The starting design is an antibody Fv that sits across two helical stretches of an ABM domain-containing protein from Sphingomonadales. All structures and binding effects described here come from computation, and none has been measured in an experiment.

Target: MAKIVISAQIDLDPAQREEALKKGKVHIDAALAQPGCIAYDWSADGNDPARVNVFEEWESEEALAAHFAGQAYAGMRDHIGTFGLTNAVSRKYRVDAEGPVYNAEGVATEAFD

Starting design: VH: QVQLQESGPGLVKPSETLSLTCTVSGFSINLYDIHWVRQAPGKGLEWLGVILITGVTNYNTPFTSRLTISVDTSKNQFSLKLSSVTAADTAVYYCARSDETAFDHWGQGTLVTVSS VL: EIVLTQSPDFQSVTPKEKVTITCRASQSVLSFLHWYQQKPDQSPKLLIKHASTLESGIPSRFSGSGSGTDFTLTINSLEAEDAATYYCQQGLLYPDTFGQGTKLEIK

The two are predicted to dock like this:
């Protein structure tokens, strides 16, 4: 089963964004505890005071499906909905290859092996 | 004002299907998951299952073969069906909504007695 | 499934005293532990969510603490109206589970 990566952008009330992220930590911790969750990162955008950037990495489609059917997803959905949500855009990517950005010589490369 | 109200027959015969309705008002049905919980007389609370806003359900393990939870969004109604009932299914049945995994609003509950 | 064990099962208490009820989980529930009060012939009522957050409208004499596997509900200066059964509930994993309940009675 291929890994899944998610990139999302969420806009909240700028005045409430920091509280939303602080109080959202319990739901982030719950997602990270789910089998197959590799990353679950929710970060304030440094330039747009409304924006939260979200990065997720899941071991498989099965792990992601269990997340969407589970309590950590439901809890975060409920949480975020109370902080002035105005926009949510997300995309998922099925990974066919992954590798380090820097090779053994420490040089950045676009090549996969 | 948030309200949930259970309704249905108070008496069900053994081996038949218990069928209950939860009618909700005061909140958007597509924003909150709805759970069913029961309590046998003099006993504790037992979680039965949930229907998520997506329509996905999760049932407590002992009930997976007998329990169906569904929604009719046009009527603001949730349904519980529990097949092949016995006296052990006699209980007060509650519907409740969850918010961040806590049950913040409950119906009044309805007693269902399973008796021949 | 996550088993929640409350202690004590029953306690007879005097008004104005401090009451402590514990809930122990069979595995970590992080902070997804909620407390309910149920009076005879009534629905459960949410008191504390996420271990320590007091629900709106609940008197400040109620407080909660703990994380992981060990949680405590405290009633500071008990009032007669607090005679009820108290339940903990975890919301980390389906199936949701409840503790067996703690019944408080007034002496």
């Amino acid at each position: 089963m291929a890994k899944i990566v998610i990139s999302a952008q969420i806009d909240l009330d700028p005045a409430q964004r920091e509280e939303a992220l602080k109080k959202g930590k319990v739901h982030i911790d719950a997602a990270l505890a789910q089998p197959g969750c590799i990353a679950y990162d929710w970060s304030a955008d440094g330039n747009d005071p409304a924006r939260v950037n979200v990065f997720e990495e899941w071991e498989s489609e099965e792990a992601l499906a269990a997340h969407f059917a589970g309590q950590a997803y439901a809890g975060m959905r409920d949480h975020i909905g109370t902080f002035g949500l105005t926009n949510a855009v997300s995309r998922k990517y099925r990974v066919d290859a992954e590798g380090p950005v820097y090779n053994a010589e420490g040089v950045a490369t676009e090549a996969f092996d | 004002q948030v309200q949930l109200q259970e309704s249905g027959p108070g008496l069900v015969k053994p081996s038949e299907t218990l069928s209950l309705t939860c009618t909700v008002s005061g909140f958007s049905i597509n924003l909150y998951d709805i759970h069913w919980v029961r309590q046998a007389p003099g006993k504790g609370l037992e979680w039965l299952g949930v229907i998520l806003i997506t329509g996905v359900t999760n049932y407590n393990t002992p009930f997976t073969s007998r329990l169906t939870i569904s929604v009719d969004t046009s009527k603001n109604q949730f349904s519980l069906k529990l097949s092949s009932v016995t006296a052990a299914d006699t209980a007060v049945y509650y519907c409740a909504r969850s918010d961040e995994t806590a049950f913040d609003h409950w119906g009044q509950g309805t007693l269902v007695t399973v008796s021949s | 499934e996550i088993v929640l064990t409350q202690s004590p099962d029953f306690q007879s208490v005097t008004p104005k005293e401090k009451v402590t009820i514990t809930c122990r989980a069979s595995q970590s529930v992080l902070s997804f532990l909620h407390w309910y009060q149920q009076k005879p012939d009534q629905s459960p009522k949410l008191l504390i969510k996420h271990a320590s957050t007091l629900e709106s409208g609940i008197p400040s004499r109620f407080s909660g603490s703990g994380s992981g596997t060990d949680f405590t509900l405290t009633i500071n200066s008990l009032e007669a109206e607090d005679a009820a059964t108290y339940y903990c509930q975890q919301g980390l994993l389906y199936p949701d589970t409840f503790g067996q309940g703690t019944k408080l009675e007034i002496k």

Binder residues carry H: or L: for the heavy or light chain, and target residues have no prefix. Numbering is sequential along each chain.

On one helix, L:Leu30, L:Phe32 and L:Leu92 cover a patch formed by Val26, His27, Asp29 and Ala30. Along the other stretch, CDR-L3 gathers around Gln71, H:Leu52 rests on Ala69, and Arg77 lies against H:Ile53 while forming a salt bridge with H:Asp33. H:Glu100 spans the two, reaching His27, Asp78 and His79.

## Mutant 1: L:Gly91

Serine in place of L:Gly91 is predicted to boost binding. The backbone hydrogen bond to Gln71 persists, and H:Thr101 now settles against that same glutamine. Serine is less flexible than glycine and may steady the loop while adding little bulk. This mutant becomes the working design.

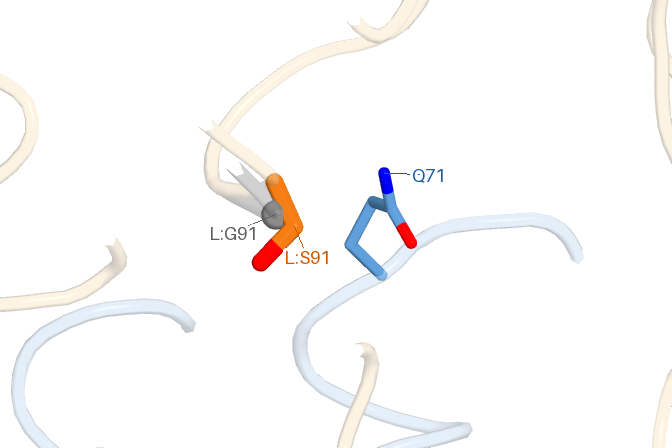
Serine in place of L:Gly91 beside Gln71, with the old residue gray, the new one orange and the target blue. The close-ups each come from a single predicted structure, whose polar contacts are dashed; a bond that most other predictions lack is treated as absent in the text.

## Mutant 2: L:Ser91

With tryptophan in place of L:Ser91, the design comes out far behind in the prediction. No reliable binding arrangement emerges, so there are no new contacts to read. The indole is probably too large for a position whose backbone approaches Gln71 so closely. Serine stays.

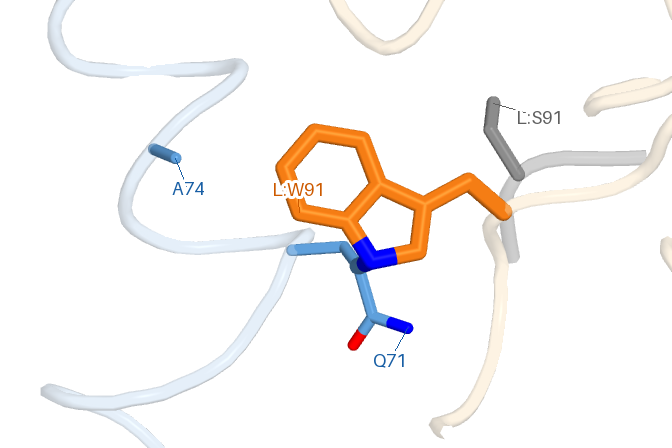
Tryptophan in place of L:Ser91, with Gln71 and Ala74.

## Mutant 3: H:Asp99

Asparagine in place of H:Asp99 leaves predicted binding about the same. The aspartate sits near the like charge of Asp78, which the neutral amide only grazes. Any relief may be offset by the loss of the hydrogen bond from H:Asn58 to the Ala69 backbone. The working design is unchanged.

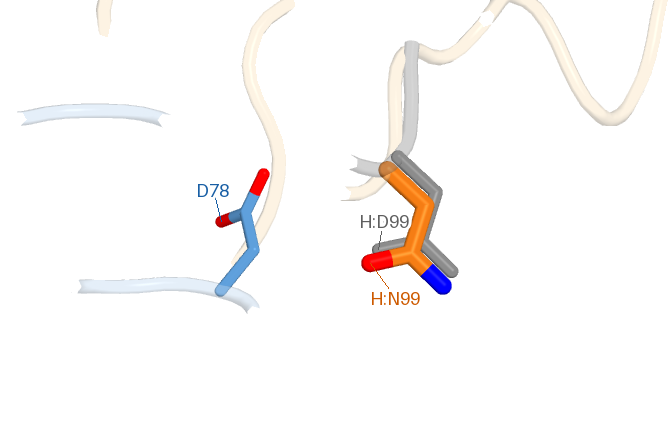
Asparagine in place of H:Asp99, near Asp78.

## Mutant 4: H:Asp99 and L:Leu93

Asparagine in place of H:Asp99, together with aspartate in place of L:Leu93, comes out ahead in the prediction. Again the like-charge pairing with Asp78 and the H:Asn58 hydrogen bond disappear. L:Asp93 only brushes Gln71, as the leucine does in the working design. Since H:Asn99 alone makes little difference, L:Asp93 seems to contribute, by itself or in combination, though the contacts do not show how. Both substitutions are carried forward.

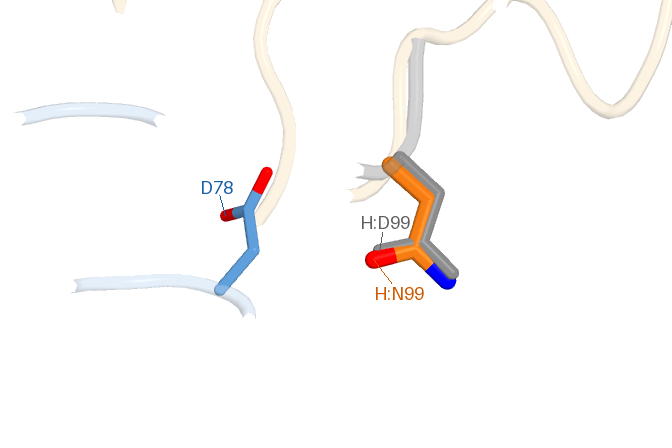
Asparagine in place of H:Asp99, one of the paired substitutions, with Asp78.

## Mutant 5: H:Asp33 and H:Leu52

Combining asparagine in place of H:Asp33 with isoleucine in place of H:Leu52 is predicted to diminish binding sharply. The salt bridge to Arg77 gives way to a hydrogen bond with Asp78, and H:Ile52 meets Ala74 instead of Ala69. H:Asn58 regains its hydrogen bond, but H:Glu100 loses its bond to His27 and its packing against Asp78, and L:Leu30 leaves Ala30. The missing charge pair is a plausible cause, although the two substitutions cannot be separated. Neither is kept.

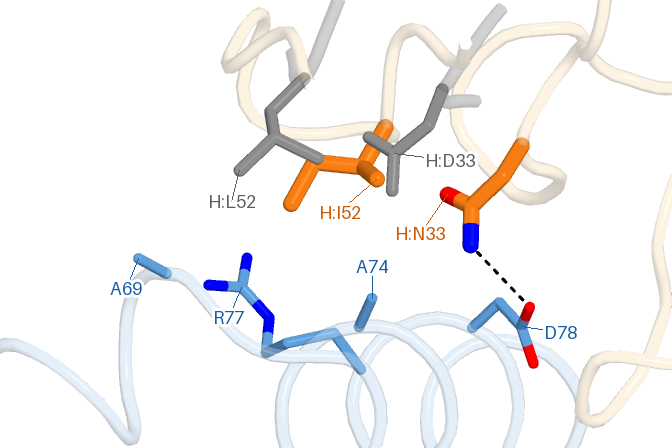
Asparagine in place of H:Asp33 and isoleucine in place of H:Leu52, with Ala69, Ala74, Arg77 and Asp78.

## Mutant 6: H:Glu100

Serine in place of H:Glu100 falls behind in the prediction. In the working design, the glutamate hydrogen-bonds to His27 and His79 and lies against both histidines and Asp78. Serine keeps only the backbone bond to Asp78, apparently being too short to reach the rings. A new contact between L:His50 and Val26 does not compensate, and glutamate stays.

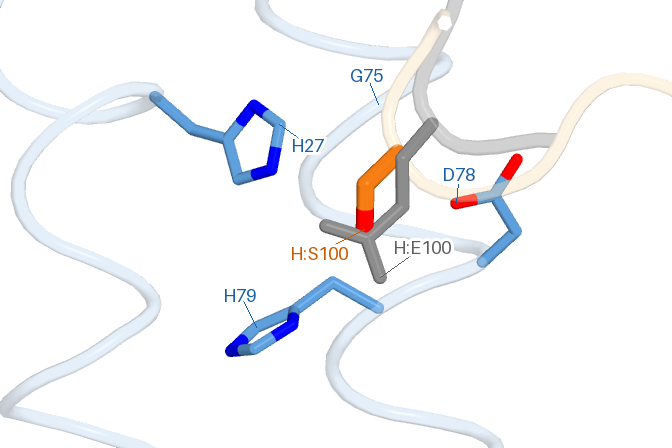
Serine in place of H:Glu100, among His27, Gly75, Asp78 and His79.

## Mutant 7: L:Tyr94

Predicted binding diminishes with threonine in place of L:Tyr94. Tyrosine both leans on Gln71 and hydrogen-bonds to it, whereas threonine hardly reaches it. H:Val56 and H:Asn58 pick up contacts with Ala69, but these seem a poor trade for the ring's broad surface. The working design retains tyrosine.

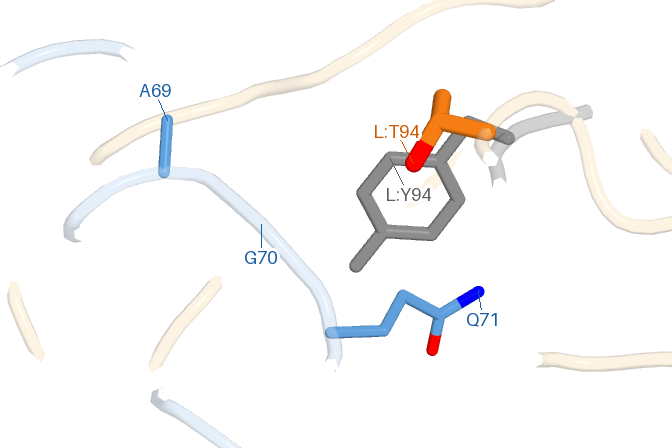
Threonine in place of L:Tyr94, with Ala69, Gly70 and Gln71.

## Mutant 8: L:Asp93

Glutamate in place of L:Asp93 comes out roughly level in the prediction. Both acids make only glancing contact with Gln71, so the extra methylene appears to find nothing useful. Aspartate remains.

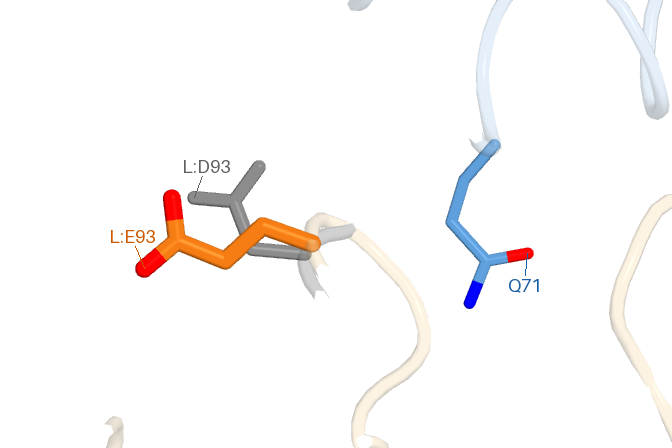
Glutamate in place of L:Asp93, near Gln71.

## Mutant 9: L:Phe32

Leucine in place of L:Phe32 is predicted to boost binding. Phenylalanine covers Val26, His27 and Ala30, while leucine keeps only Val26, where L:His50 now joins it. The backbone hydrogen bond from L:Ser91 to Gln71 is also lost. The contacts alone do not explain the gain, but the smaller hydrophobic side chain may let its neighbours fit more comfortably around Val26. Leucine enters the working design.

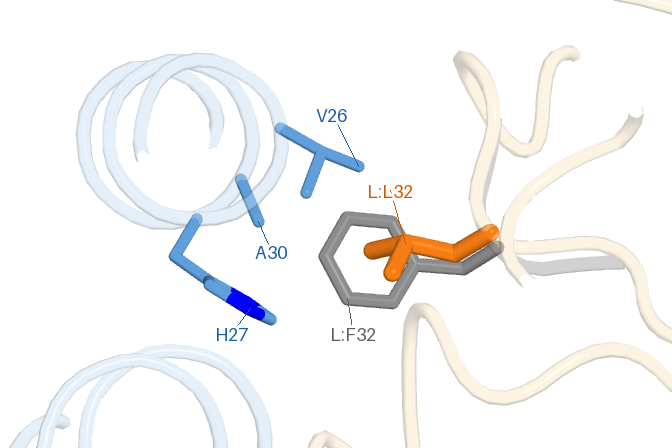
Leucine in place of L:Phe32, with Val26, His27 and Ala30.

## Mutant 10: L:Ser91 and L:Tyr94

Lysines in place of both L:Ser91 and L:Tyr94 put this mutant far behind in the prediction. L:Lys91 gains a hydrogen bond to Gln71, but the tyrosine's contact with that residue is gone, and L:Lys94 merely skims Ala69. Packing also lapses between H:Glu100 and His27 and between L:Leu30 and Ala30. Crowding at one position, the missing ring at the other and the added positive charge could all contribute. Both substitutions are dropped.

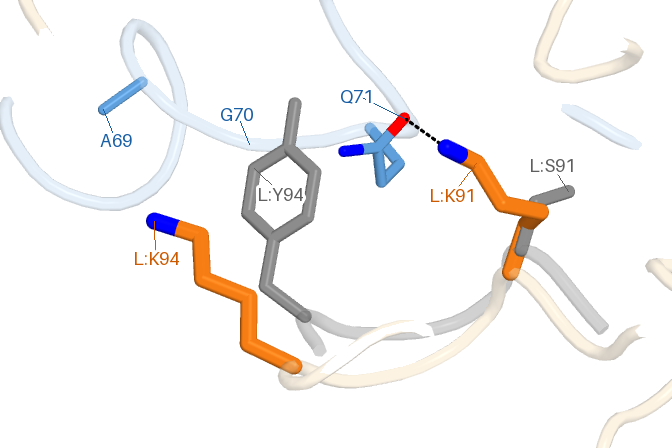
Lysines in place of L:Ser91 and L:Tyr94, with Ala69, Gly70 and Gln71.

## Mutant 11: H:Leu52

Phenylalanine in place of H:Leu52 is predicted to diminish binding. Either side chain rests on Ala69, so the contacts offer no clear reason. Perhaps the larger, rigid ring fits less well against the alanine. Leucine is retained.

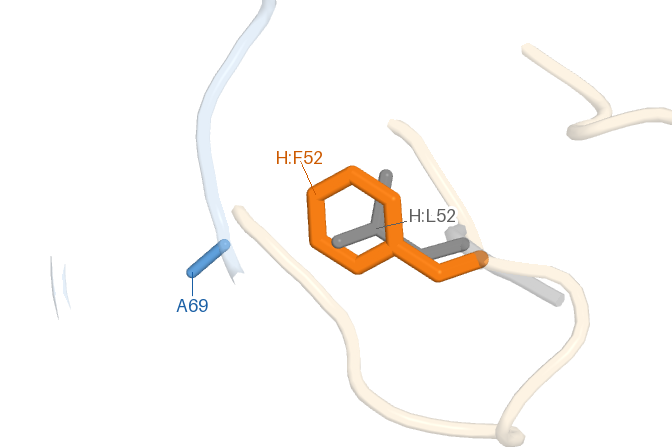
Phenylalanine in place of H:Leu52, beside Ala69.

## Mutant 12: H:Ile53 and L:Leu32

The mutant with phenylalanine in place of both H:Ile53 and L:Leu32 comes out far behind in the prediction. H:Phe53 lies against Arg77, as isoleucine does. L:Phe32 recovers His27 and Ala30, while L:His50 loses Val26. Undoing the substitution of mutant 9 should cost something, and the size of this drop suggests that the ring beside Arg77 is unwelcome too, though it is not tested alone. The working design stands.

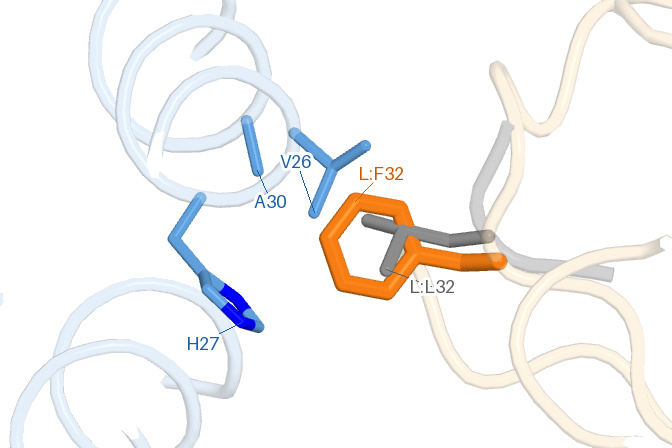
Phenylalanine in place of L:Leu32, one of the paired substitutions, with Val26, His27 and Ala30.

## Mutant 13: L:His50

Valine in place of L:His50 has little effect on predicted binding. Contact with Val26 becomes marginal, and H:Glu100 trades its packing against Asp78 for Gly75. The histidine's contact with Val26 therefore looks dispensable, and is unlikely by itself to explain the advantage of L:Leu32. Valine is not adopted.

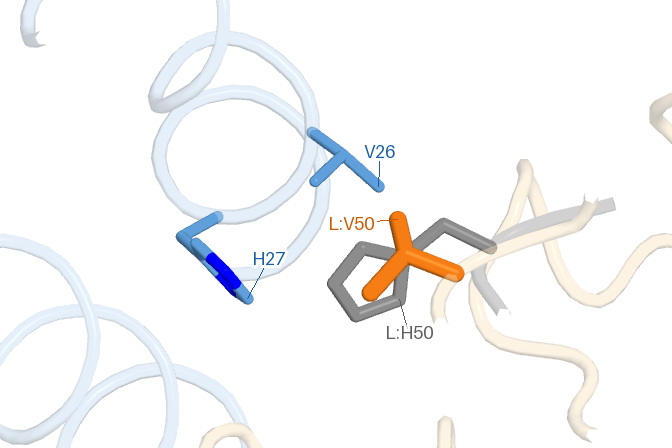
Valine in place of L:His50, with Val26 and His27.

## Mutant 14: H:Asn30

With threonine in place of H:Asn30, the prediction is essentially unchanged. Neither residue makes lasting contact with the target, which fits a tolerant position in CDR-H1. Asparagine stays.

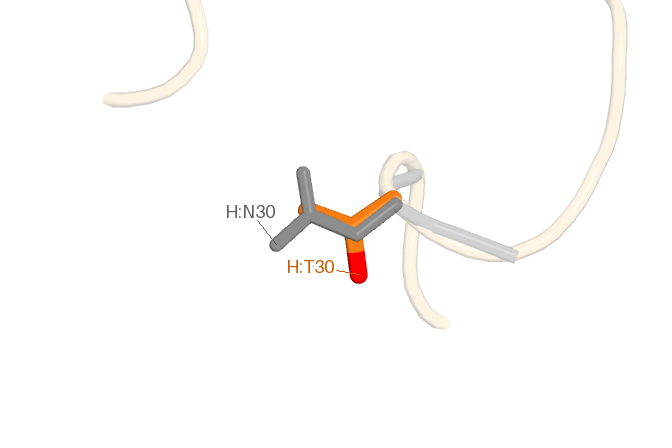
Threonine in place of H:Asn30, with no target residue near enough to be drawn.

## Mutant 15: L:Tyr94

Asparagine in place of L:Tyr94 comes out behind in the prediction. A hydrogen bond to Gln71 replaces the ring's packing, H:Asn58 regains its bond to the Ala69 backbone, and L:His50 loses Val26. Taken with the threonine result, this suggests that covering Gln71 matters more here than offering it a polar partner. Tyrosine is kept.

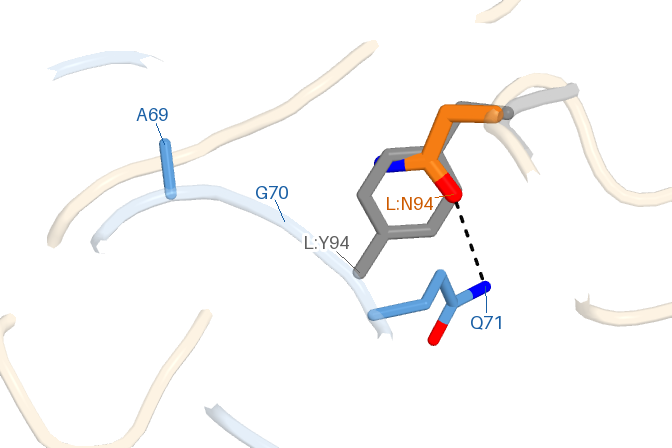
Asparagine in place of L:Tyr94, with Ala69, Gly70 and Gln71.

## Mutant 16: H:Glu100 and L:Leu92

Threonine in place of H:Glu100 and glutamine in place of L:Leu92 are together predicted to diminish binding. Threonine keeps the backbone bond to Asp78 and still lies against Asp78 and His79, but hydrogen-bonds to neither histidine. Glutamine exchanges leucine's nonpolar contact with Ala30 for faint approaches to Ala30, Ala33 and Gln71. Either loss could matter, and neither substitution goes forward.

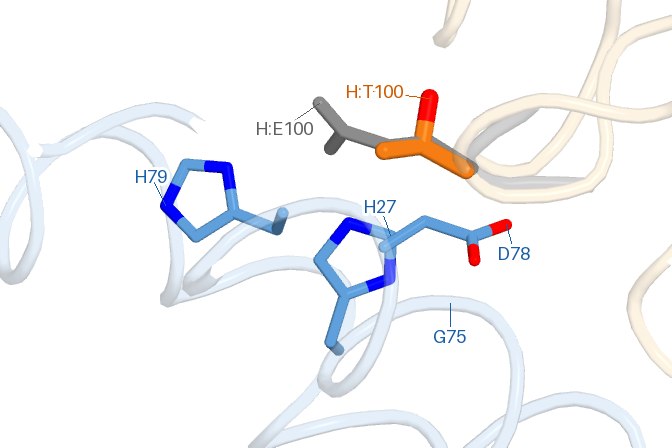
Threonine in place of H:Glu100, one of the paired substitutions, with His27, Gly75, Asp78 and His79.

## Mutant 17: L:Leu30 and L:Leu92

Aspartates in place of L:Leu30 and L:Leu92 diminish predicted binding greatly. Both leucines cover Ala30, and L:Leu30 also lies along Asp29. L:Asp30 only grazes this helix, and L:Asp92 has no persistent target contact. The pair probably suffers from stripping away nonpolar cover while bringing negative charge near Asp29. Both leucines remain.

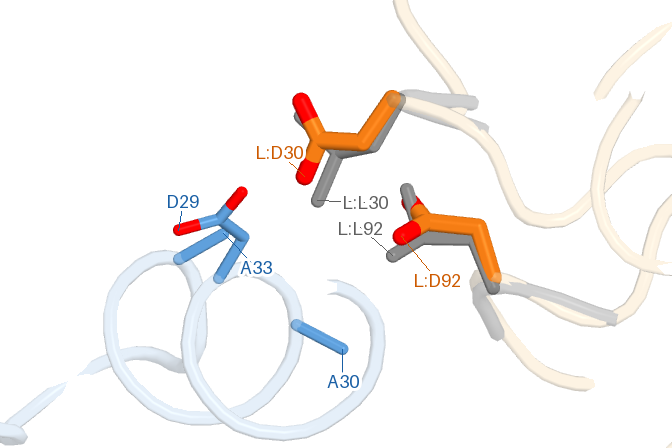
Aspartates in place of L:Leu30 and L:Leu92, with Asp29, Ala30 and Ala33.

## Mutant 18: L:Ser91

Asparagine in place of L:Ser91 leaves the mutant behind in the prediction. Both residues only brush Gln71, so the contacts do not account for the difference. Limited room would fit this result along with the tryptophan and lysine mutants. Serine stays.

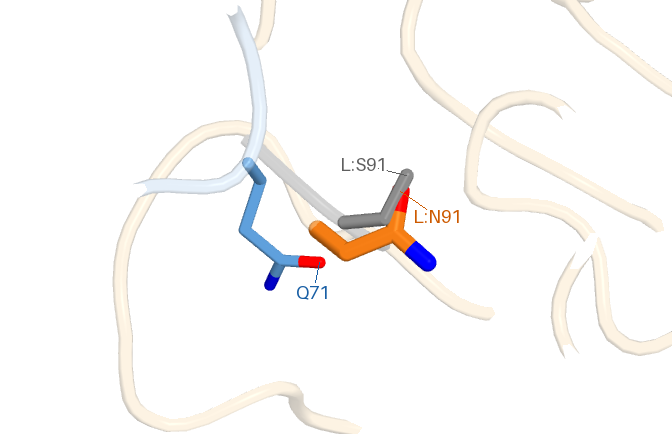
Asparagine in place of L:Ser91, near Gln71.

## The resulting design

Mutant 9 is the best overall and comes out far ahead of the start in the prediction, with a confidently modelled interface. It carries asparagine in place of H:Asp99, leucine in place of L:Phe32, serine in place of L:Gly91 and aspartate in place of L:Leu93.

Final design: VH: QVQLQESGPGLVKPSETLSLTCTVSGFSINLYDIHWVRQAPGKGLEWLGVILITGVTNYNTPFTSRLTISVDTSKNQFSLKLSSVTAADTAVYYCARSNETAFDHWGQGTLVTVSS VL: EIVLTQSPDFQSVTPKEKVTITCRASQSVLSLLHWYQQKPDQSPKLLIKHASTLESGIPSRFSGSGSGTDFTLTINSLEAEDAATYYCQQSLDYPDTFGQGTKLEIK

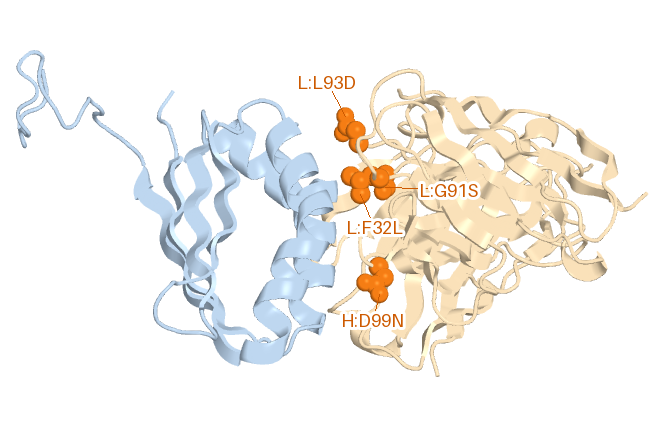
The final complex, with the target pale blue, the binder pale orange and side chains that differ from the start as orange spheres.

## What this target wants

The predictions favor a long acidic side chain, H:Glu100, reaching His27 and His79, and a broad ring, L:Tyr94, against Gln71. Smaller polar residues fall short at both sites. H:Thr101 and L:Asp96 complete the surroundings of Gln71, and nearby L:Ser91 is preferred to glycine and to the larger residues tried.

Aliphatic side chains are favored over phenylalanine at L:Leu32, against Val26, and at H:Leu52, against Ala69. Paired substitutions argue less directly for keeping H:Asp33 and H:Ile53 on Arg77, and the nonpolar L:Leu30 and L:Leu92 over Ala30. At the margin, neutral H:Asn99 combined with L:Asp93, or glutamate there, is favored.

The predictions thus advise against crowding Gln71, putting acids near Asp29, and judging a substitution by added contacts alone.